# Fitting a minibinder to a DUF2237 protein

How does a small helical protein grip a surface made mostly of loops, where charged and oily side chains sit close together? This site on a DUF2237 domain-containing protein from Halobacteriales posed that problem, mixing arginines and acidic residues with phenylalanine, leucine and proline.

Target sequence: MTDEPDRNVYGTELRPCSAEPETGFLRDGHCRHLRRDPGRHEVCAVLTEEFLQFSKSQGNDLMTPQPELDFPGLEPGDRWCLCLPRWIEAREAGHAPRIVLEATHERVLDEIDPDTLREYEFDPRDESD

Starting three-helix binder: NKKEKRKYLFIKGLFILMIYLARKGLESDDKIIEMYENIKKLVKKAGLRKEYVQKLFGFVDIQ

The predicted pose of the binder on its target:
């Protein structure tokens, strides 16, 4: 693997996913591709209550804080760099959250068809302040 | 079972160490990958109940 700039699924510069909560494996707000990240936290998702409850049922409790891992606990409406296999698991079960494509790493295309990604696209203009 | 809980806590500690080293960039990618593979082998060998195994991998997945 070369040290190339991180690009999103459009092939442009990877945009930040979330600064509050500060997400990303490096806690730098970006859903980067890192060989040393075994979870591949590359999908910028807008979380829902449905997804959070489903994920908890599958052993991935995203709601409870884990201070020793610098994990704040998440709520519906938060954006977070989700583990790629966990997003796929949720989609196969009919519970996947929408994706911010400009903040989602291009490497997810190794596993997810572009048409599938477009089906789950989140429109940032729908986000209320 | 106290023996099972000790195995769980030990393996949990290994995951936390691995995540810390990876996040801080204190080990090479290849070493982190090796650590992860070795921890996975320990999980299989430990014979832990399903709930403990799910919690252990949950620590990696929430990052």
């Amino acid at each position: 693997m070369t040290d190339e700039p991180d690009r999103n699924v459009y092939g442009t510069e990877l945009r930040p996913c979330s600064a509050e909560p500060e997400t990303g494996f490096l806690r730098d707000g970006h859903c980067r591709h890192l060989r040393r990240d075994p979870g591949r936290h590359e999908v910028c998702a807008v979380l829902t209550e449905e997804f959070l409850q489903f994920s908890k049922s599958q052993g991935n409790d995203l709601m409870t804080p884990q201070p020793e891992l610098d994990f704040p606990g998440l709520e519906p409406g938060d954006r977070w760099c989700l583990c790629l296999p966990r997003w796929i698991e949720a989609r196969e079960a009919g519970h996947a959250p929408r994706i911010v494509l400009e903040a989602t790493h291009e490497r997810v295309l190794d596993e997810i068809d572009p048409d599938t990604l477009r089906e789950y696209e989140f429109d940032p203009r729908d986000e209320s302040d | 079972n106290k023996k099972e809980k000790r195995k769980y806590l030990f393996i949990k500690g290994l995951f936390i160490l691995m995540i810390y080293l990876a996040r801080k960039g204190l080990e090479s990618d290849d070493k982190i990958i090796e650590m992860y593979e070795n921890i996975k082998k320990l999980v299989k060998k430990a014979g832990l109940r399903k709930e403990y195994v799910q919690k252990l991998f949950g620590f990696v997945d929430i990052q």

All structures and binding effects here were predicted by computer, and none was measured. Each variant was made from and compared with the best design so far, called the parent sequence, and only improvements were carried forward. Residues belong to the binder unless marked as the target's.

1. The p.Lys12Arg + p.Asp30Leu + p.Asp61Glu variant was predicted to bind less strongly. Arg12 gained a salt bridge to target Glu68, but Leu30 gave up one to target Arg35. Glu61 still paired with target Arg86 while losing the backbone hydrogen bond to target His41. The losses may have outweighed the gain.

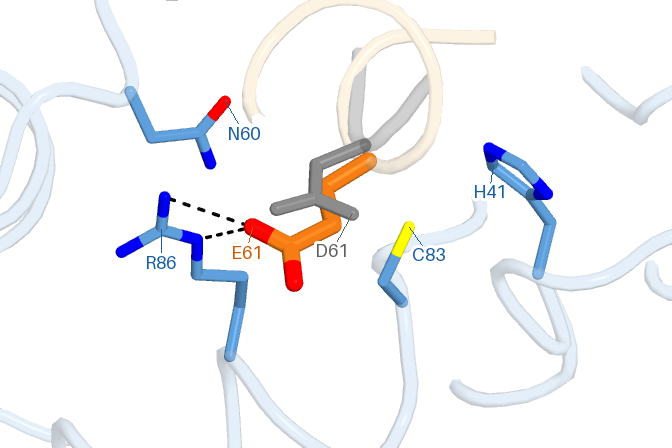
The p.Asp61Glu edit near target His41, Cys83 and Arg86, with the old side chain gray, the new one orange and target residues blue. In every panel, a dashed line is a polar contact in that particular model; only those that persist from model to model count as bonds in the text.

2. With p.Asp29Glu + p.Gln63Tyr, the binder's predicted affinity fell sharply. Asp29 in helix 2 had paired with target Arg35 and Arg36, and the terminal Gln63 had rested against target Phe25, His41 and Leu69. No reliable bound arrangement emerged, so either larger side chain could have been responsible.

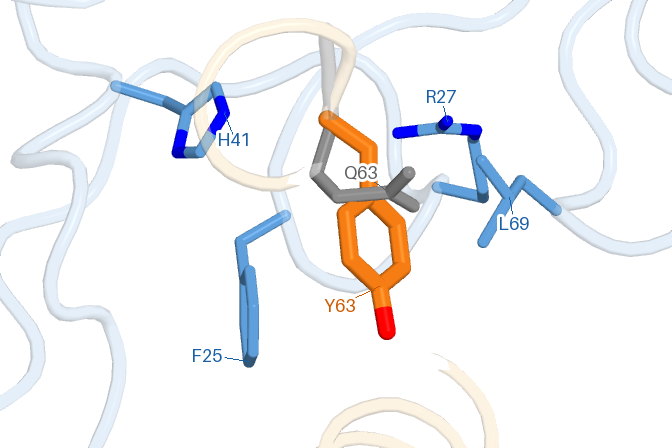
The p.Gln63Tyr edit with target Phe25, Arg27, His41 and Leu69.

3. Basically, p.Leu26Glu + p.Tyr36Trp + p.Gly58Ser pushed predicted binding upward. Loop residue 26 still had no lasting target contact, Trp36 lay against target Pro38 as tyrosine had, and Ser58, like glycine, only grazed target Gly59 and Asn60. These contacts did not explain the gain. All three edits entered the parent sequence.

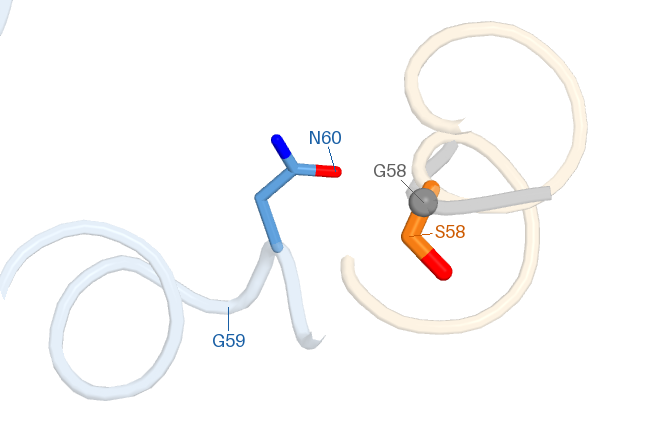
The p.Gly58Ser edit beside target Gly59 and Asn60.

4. The p.Ala22Ile + p.Asp61Ile variant was expected to bind far less strongly, and it could not be placed reliably. Ala22 had nestled against target Phe25 and Arg36, while Asp61 had paired with target Arg86. Added bulk, lost charge or both were plausible causes.

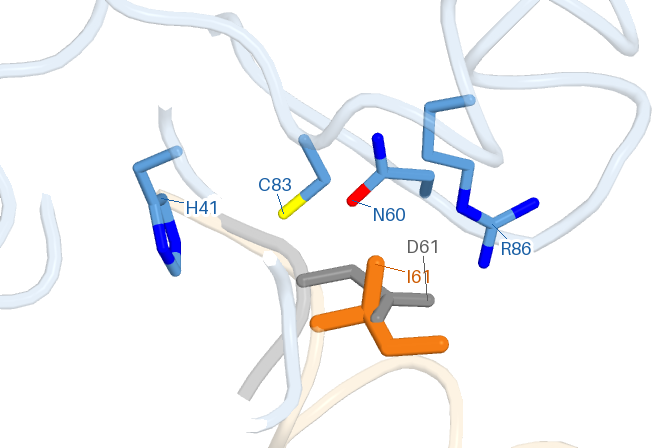
The p.Asp61Ile edit with target His41, Cys83 and Arg86.

5. When the binder carried p.Lys12Arg + p.Ile32Asp + p.Gln63Ile, its computed affinity dropped steeply. Arg12 preserved the salt bridge that Lys12 by now made with target Glu68, and Asp32 still touched target Arg36. Ile63 gained contact with target Leu69 but lost target His41 and glutamine's side-chain hydrogen bond to target Arg27. Those polar losses may have mattered, though no edit was isolated.

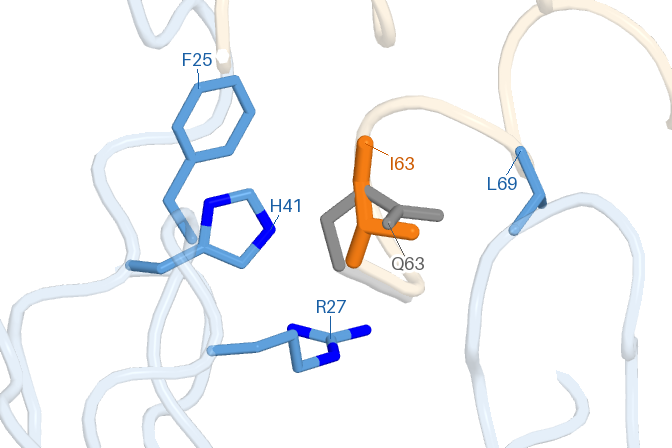
The p.Gln63Ile edit among target Phe25, Arg27, His41 and Leu69.

6. In short, p.Ala22Tyr pushed modelled binding far downward, leaving no dependable complex. This helix 1 alanine had sat close enough to target Arg36 for a backbone hydrogen bond, while also touching target Phe25. There was probably no room for an aromatic ring.

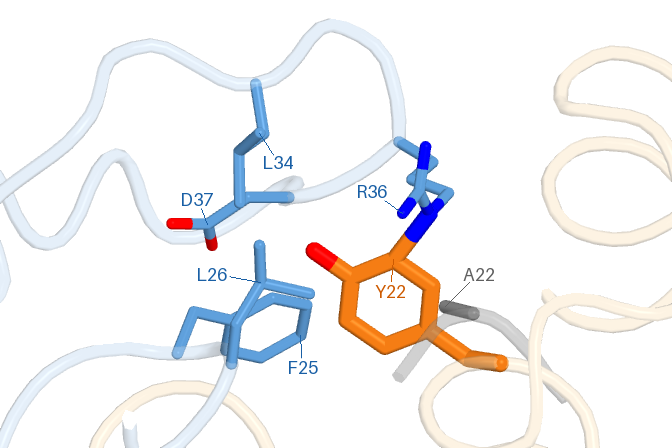
The p.Ala22Tyr edit near target Phe25, Leu26 and Arg36.

7. The p.Asp61Gly variant was predicted to bind less strongly. Aspartate in helix 3 had supplied a salt bridge to target Arg86, packing against target Cys83 and a backbone hydrogen bond to target His41. Glycine merely brushed the surface, and neighboring Ile62 and Gln63 also lost contacts, suggesting that Asp61 steadied the end of the chain.

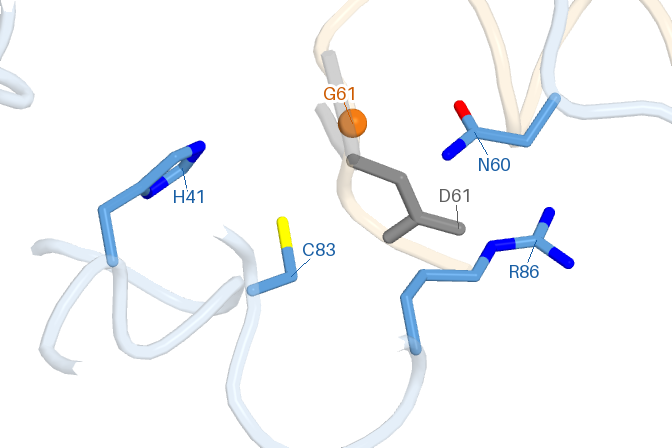
The p.Asp61Gly edit beside target His41, Cys83 and Arg86.

8. With p.Val60Tyr in helix 3, the expected affinity fell. Tyrosine still met target Pro38, but the backbone hydrogen bond to target His41 disappeared, as did a hydrogen bond from Gln63 to target Arg27. The larger ring may have nudged this segment out of place.

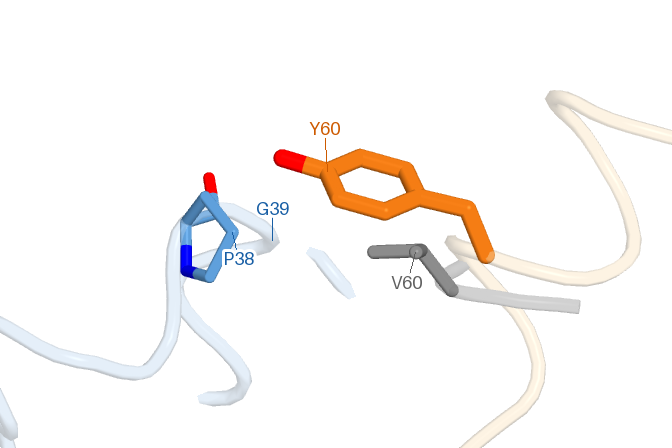
The p.Val60Tyr edit with target Pro38 and Gly39.

9. Basically, p.Trp36Tyr + p.Ser58Gly pushed computed binding downward. Residue 36 still lay against target Pro38 and residue 58 still skimmed target Gly59 and Asn60, so the contacts offered no explanation. Because this reversal left Glu26 in place, it suggested that Trp36, Ser58 or both had contributed to the earlier gain.

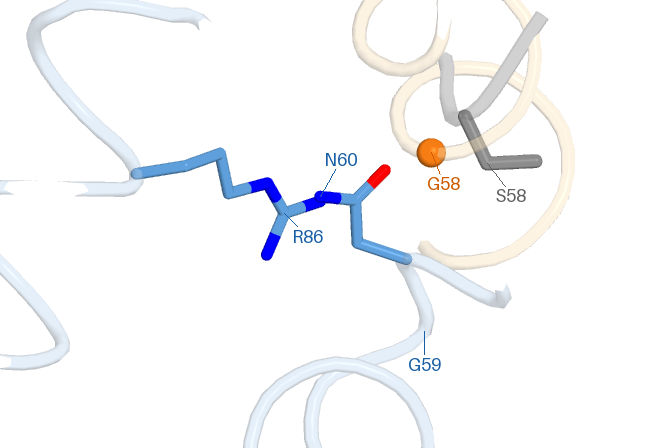
The p.Ser58Gly edit near target Gly59, Asn60 and Arg86.

10. The p.Lys12Asn + p.Asp29Arg variant was predicted to bind much more weakly, with no trustworthy placement on the target. Asn12 removed the charge that had paired with target Glu68. Arg29 put a positive charge where aspartate had engaged target Arg35 and Arg36, probably turning attraction into repulsion.

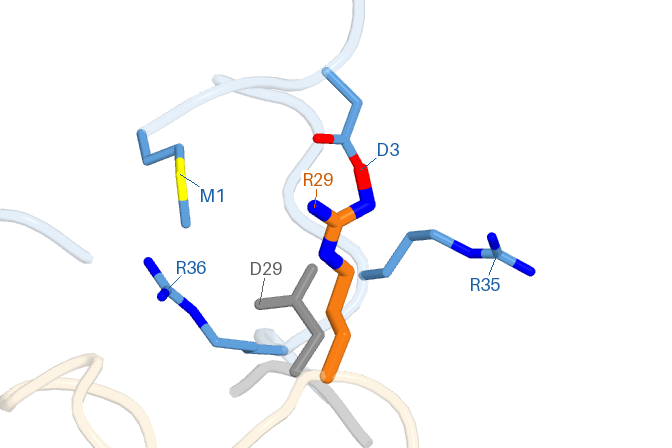
The p.Asp29Arg edit with target Arg35 and Arg36.

11. When the binder carried p.Lys12Asn alone, its modelled affinity fell sharply. The short, neutral asparagine in helix 1 lost the salt bridge to target Glu68 and found no other steady partner. Distant Ile62 and Gln63 shed contacts too. This charge pair appeared important, and its loss might have explained much of the previous result.

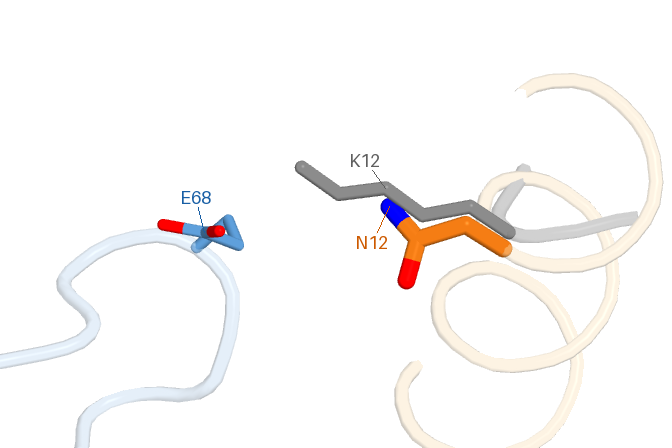
The p.Lys12Asn edit beside target Glu68.

12. Taken together, p.Ile16Arg + p.Arg23Tyr + p.Asp29Ile drove predicted binding far downward. Ile16 had leaned on target Glu68 and Leu69, Arg23 had hydrogen-bonded to the target backbone at Phe25 and Leu69, and Asp29 had paired with target Arg35 and Arg36. Each edit changed that chemistry, but the complex was too uncertain to apportion blame.

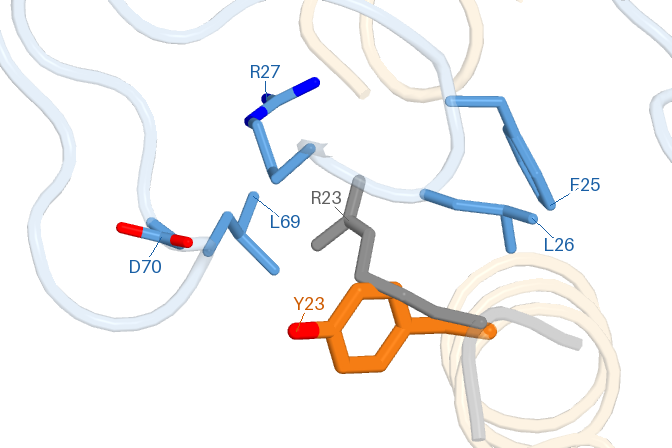
The p.Arg23Tyr edit near target Phe25, Arg27 and Leu69.

13. The p.Ile62Met variant was predicted to bind more strongly and became the parent sequence. At the end of helix 3, methionine kept contact with target Gln66 and Phe71, left target Leu62, and switched its backbone hydrogen bond from target Trp80 to target Arg27. Its flexible, unbranched chain may have fitted better, although contacts were also gained and lost elsewhere.

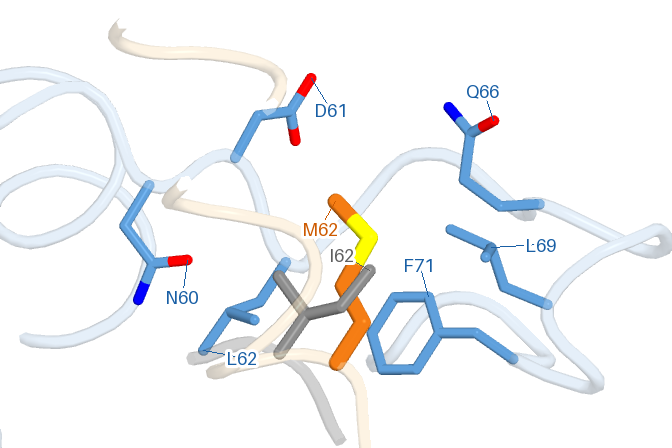
The p.Ile62Met edit among target Leu62, Gln66 and Phe71.

14. With p.Met18Phe + p.Glu27Asp, computed affinity rose, and both edits were kept. Phe18 in helix 1 reached target Pro38, where methionine had made no lasting contact, while loop residue 27 remained without a partner. Elsewhere, Ser58 gained a hydrogen bond to target Asn60. Aromatic rings stack well on proline, making Phe18 a plausible contributor, but it was not tested alone.

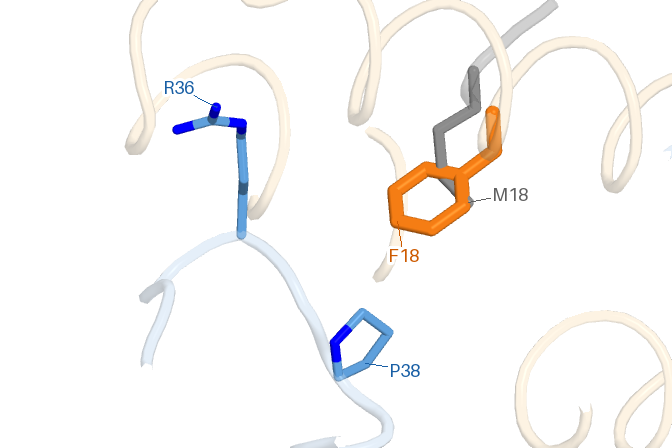
The p.Met18Phe edit with target Arg36 and Pro38.

15. Basically, p.Lys12Asn + p.Ile32Lys + p.Trp36Gln pushed expected binding steeply downward, and no convincing complex formed. Beyond repeating the costly Asn12 edit, it put a positive charge where Ile32 had touched target Arg36 and removed a ring from target Pro38. Either change could have added to the damage.

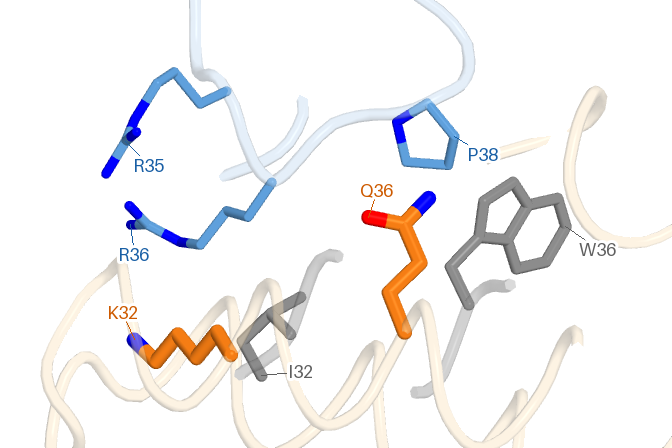
The p.Ile32Lys + p.Trp36Gln edits near target Arg35, Arg36 and Pro38.

16. The p.Ala22Pro + p.Arg23Asp variant was modelled as binding far less strongly, and the binder shifted on the target. Pro22 lost alanine's hold on target Phe25 and Arg36. Asp23 paired with target Arg35, abandoning arginine's hydrogen bonds to the target backbone. Proline may have distorted helix 1, and aspartate's side chain could not replace arginine as a hydrogen bond donor.

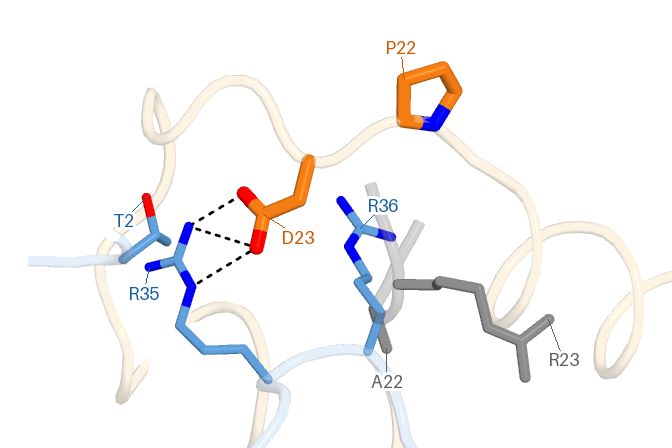
The p.Ala22Pro + p.Arg23Asp edits near target Arg35 and Arg36, with the old binder overlaid on the new placement.

17. When the binder carried p.Asp61Ser, its predicted affinity fell. Serine kept the backbone hydrogen bond to target His41, but lost packing on target Cys83 and offered target Arg86 a hydrogen bond in place of a salt bridge. As with glycine, a smaller, neutral residue seemed a poorer match.

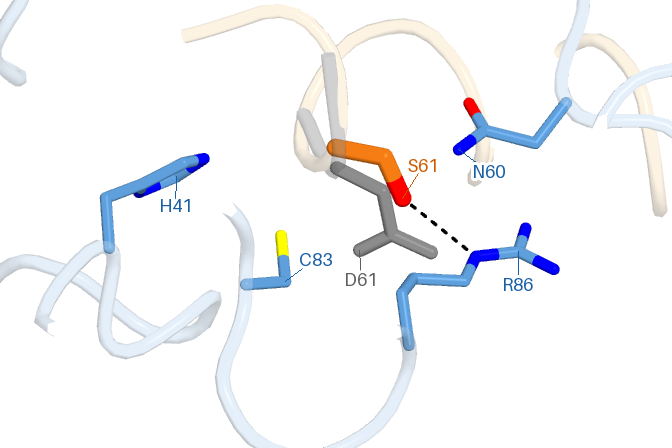
The p.Asp61Ser edit with target His41, Cys83 and Arg86.

18. In short, p.Ile19Phe + p.Ser58His pushed computed binding downward. Phe19 reached target Phe25 and Pro38, where isoleucine had only grazed target Leu69. His58 traded serine's hydrogen bond with target Asn60 for one to the backbone of target Asp61. Meanwhile, Ile16 lost target Glu68 and Leu69, so the larger side chains may have gained contacts at the expense of more useful ones.

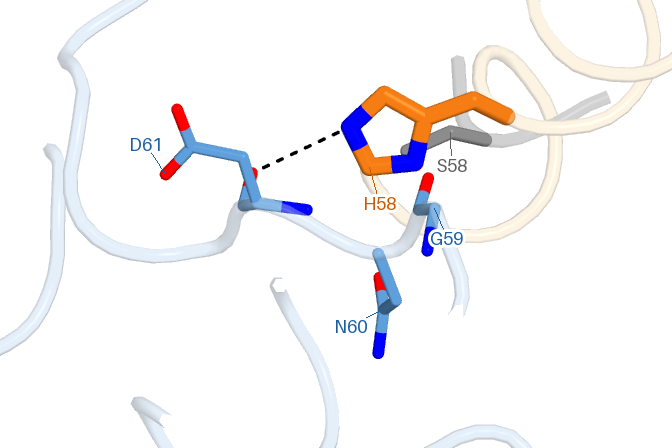
The p.Ser58His edit beside target Gly59, Asn60 and Asp61.

The best design was variant 14, predicted to bind far more strongly than the start, with a confidently modelled interface. It carried p.Met18Phe + p.Leu26Glu + p.Glu27Asp + p.Tyr36Trp + p.Gly58Ser + p.Ile62Met.

Final sequence: NKKEKRKYLFIKGLFILFIYLARKGEDSDDKIIEMWENIKKLVKKAGLRKEYVQKLFSFVDMQ

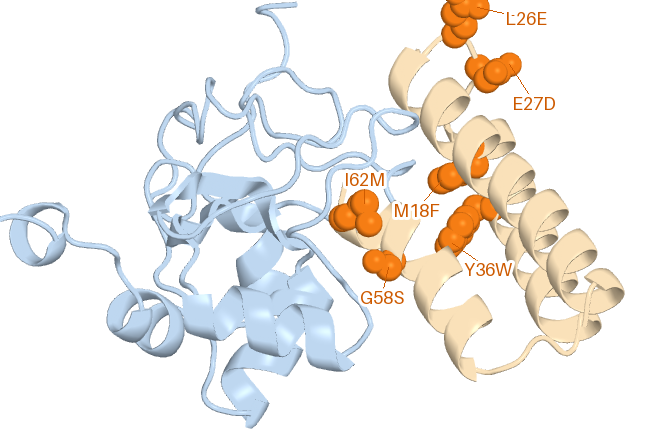
The whole final complex, with the target pale blue, the binder pale orange and side chains that differ from the start as orange spheres.

For this target, the predictions favored matched charges around a snug nonpolar fit. Single edits gave the clearest evidence, supporting a positive Lys12 for target Glu68, a negative Asp61 for target Arg86, a small Ala22, a compact Val60 and a flexible Met62.

Combined edits gave more tentative support to acidic Asp29 and Asp30 facing the target's Arg35 and Arg36 patch, with nonpolar Ile32 alongside. They also pointed to aromatic Phe18 and Trp36 at target Pro38, and to hydrogen-bonding side chains at Arg23, Ser58 and Gln63. The predictions argued against neutralizing residues 12 or 61, crowding residues 22 or 60, and adding new contacts at the cost of established ones.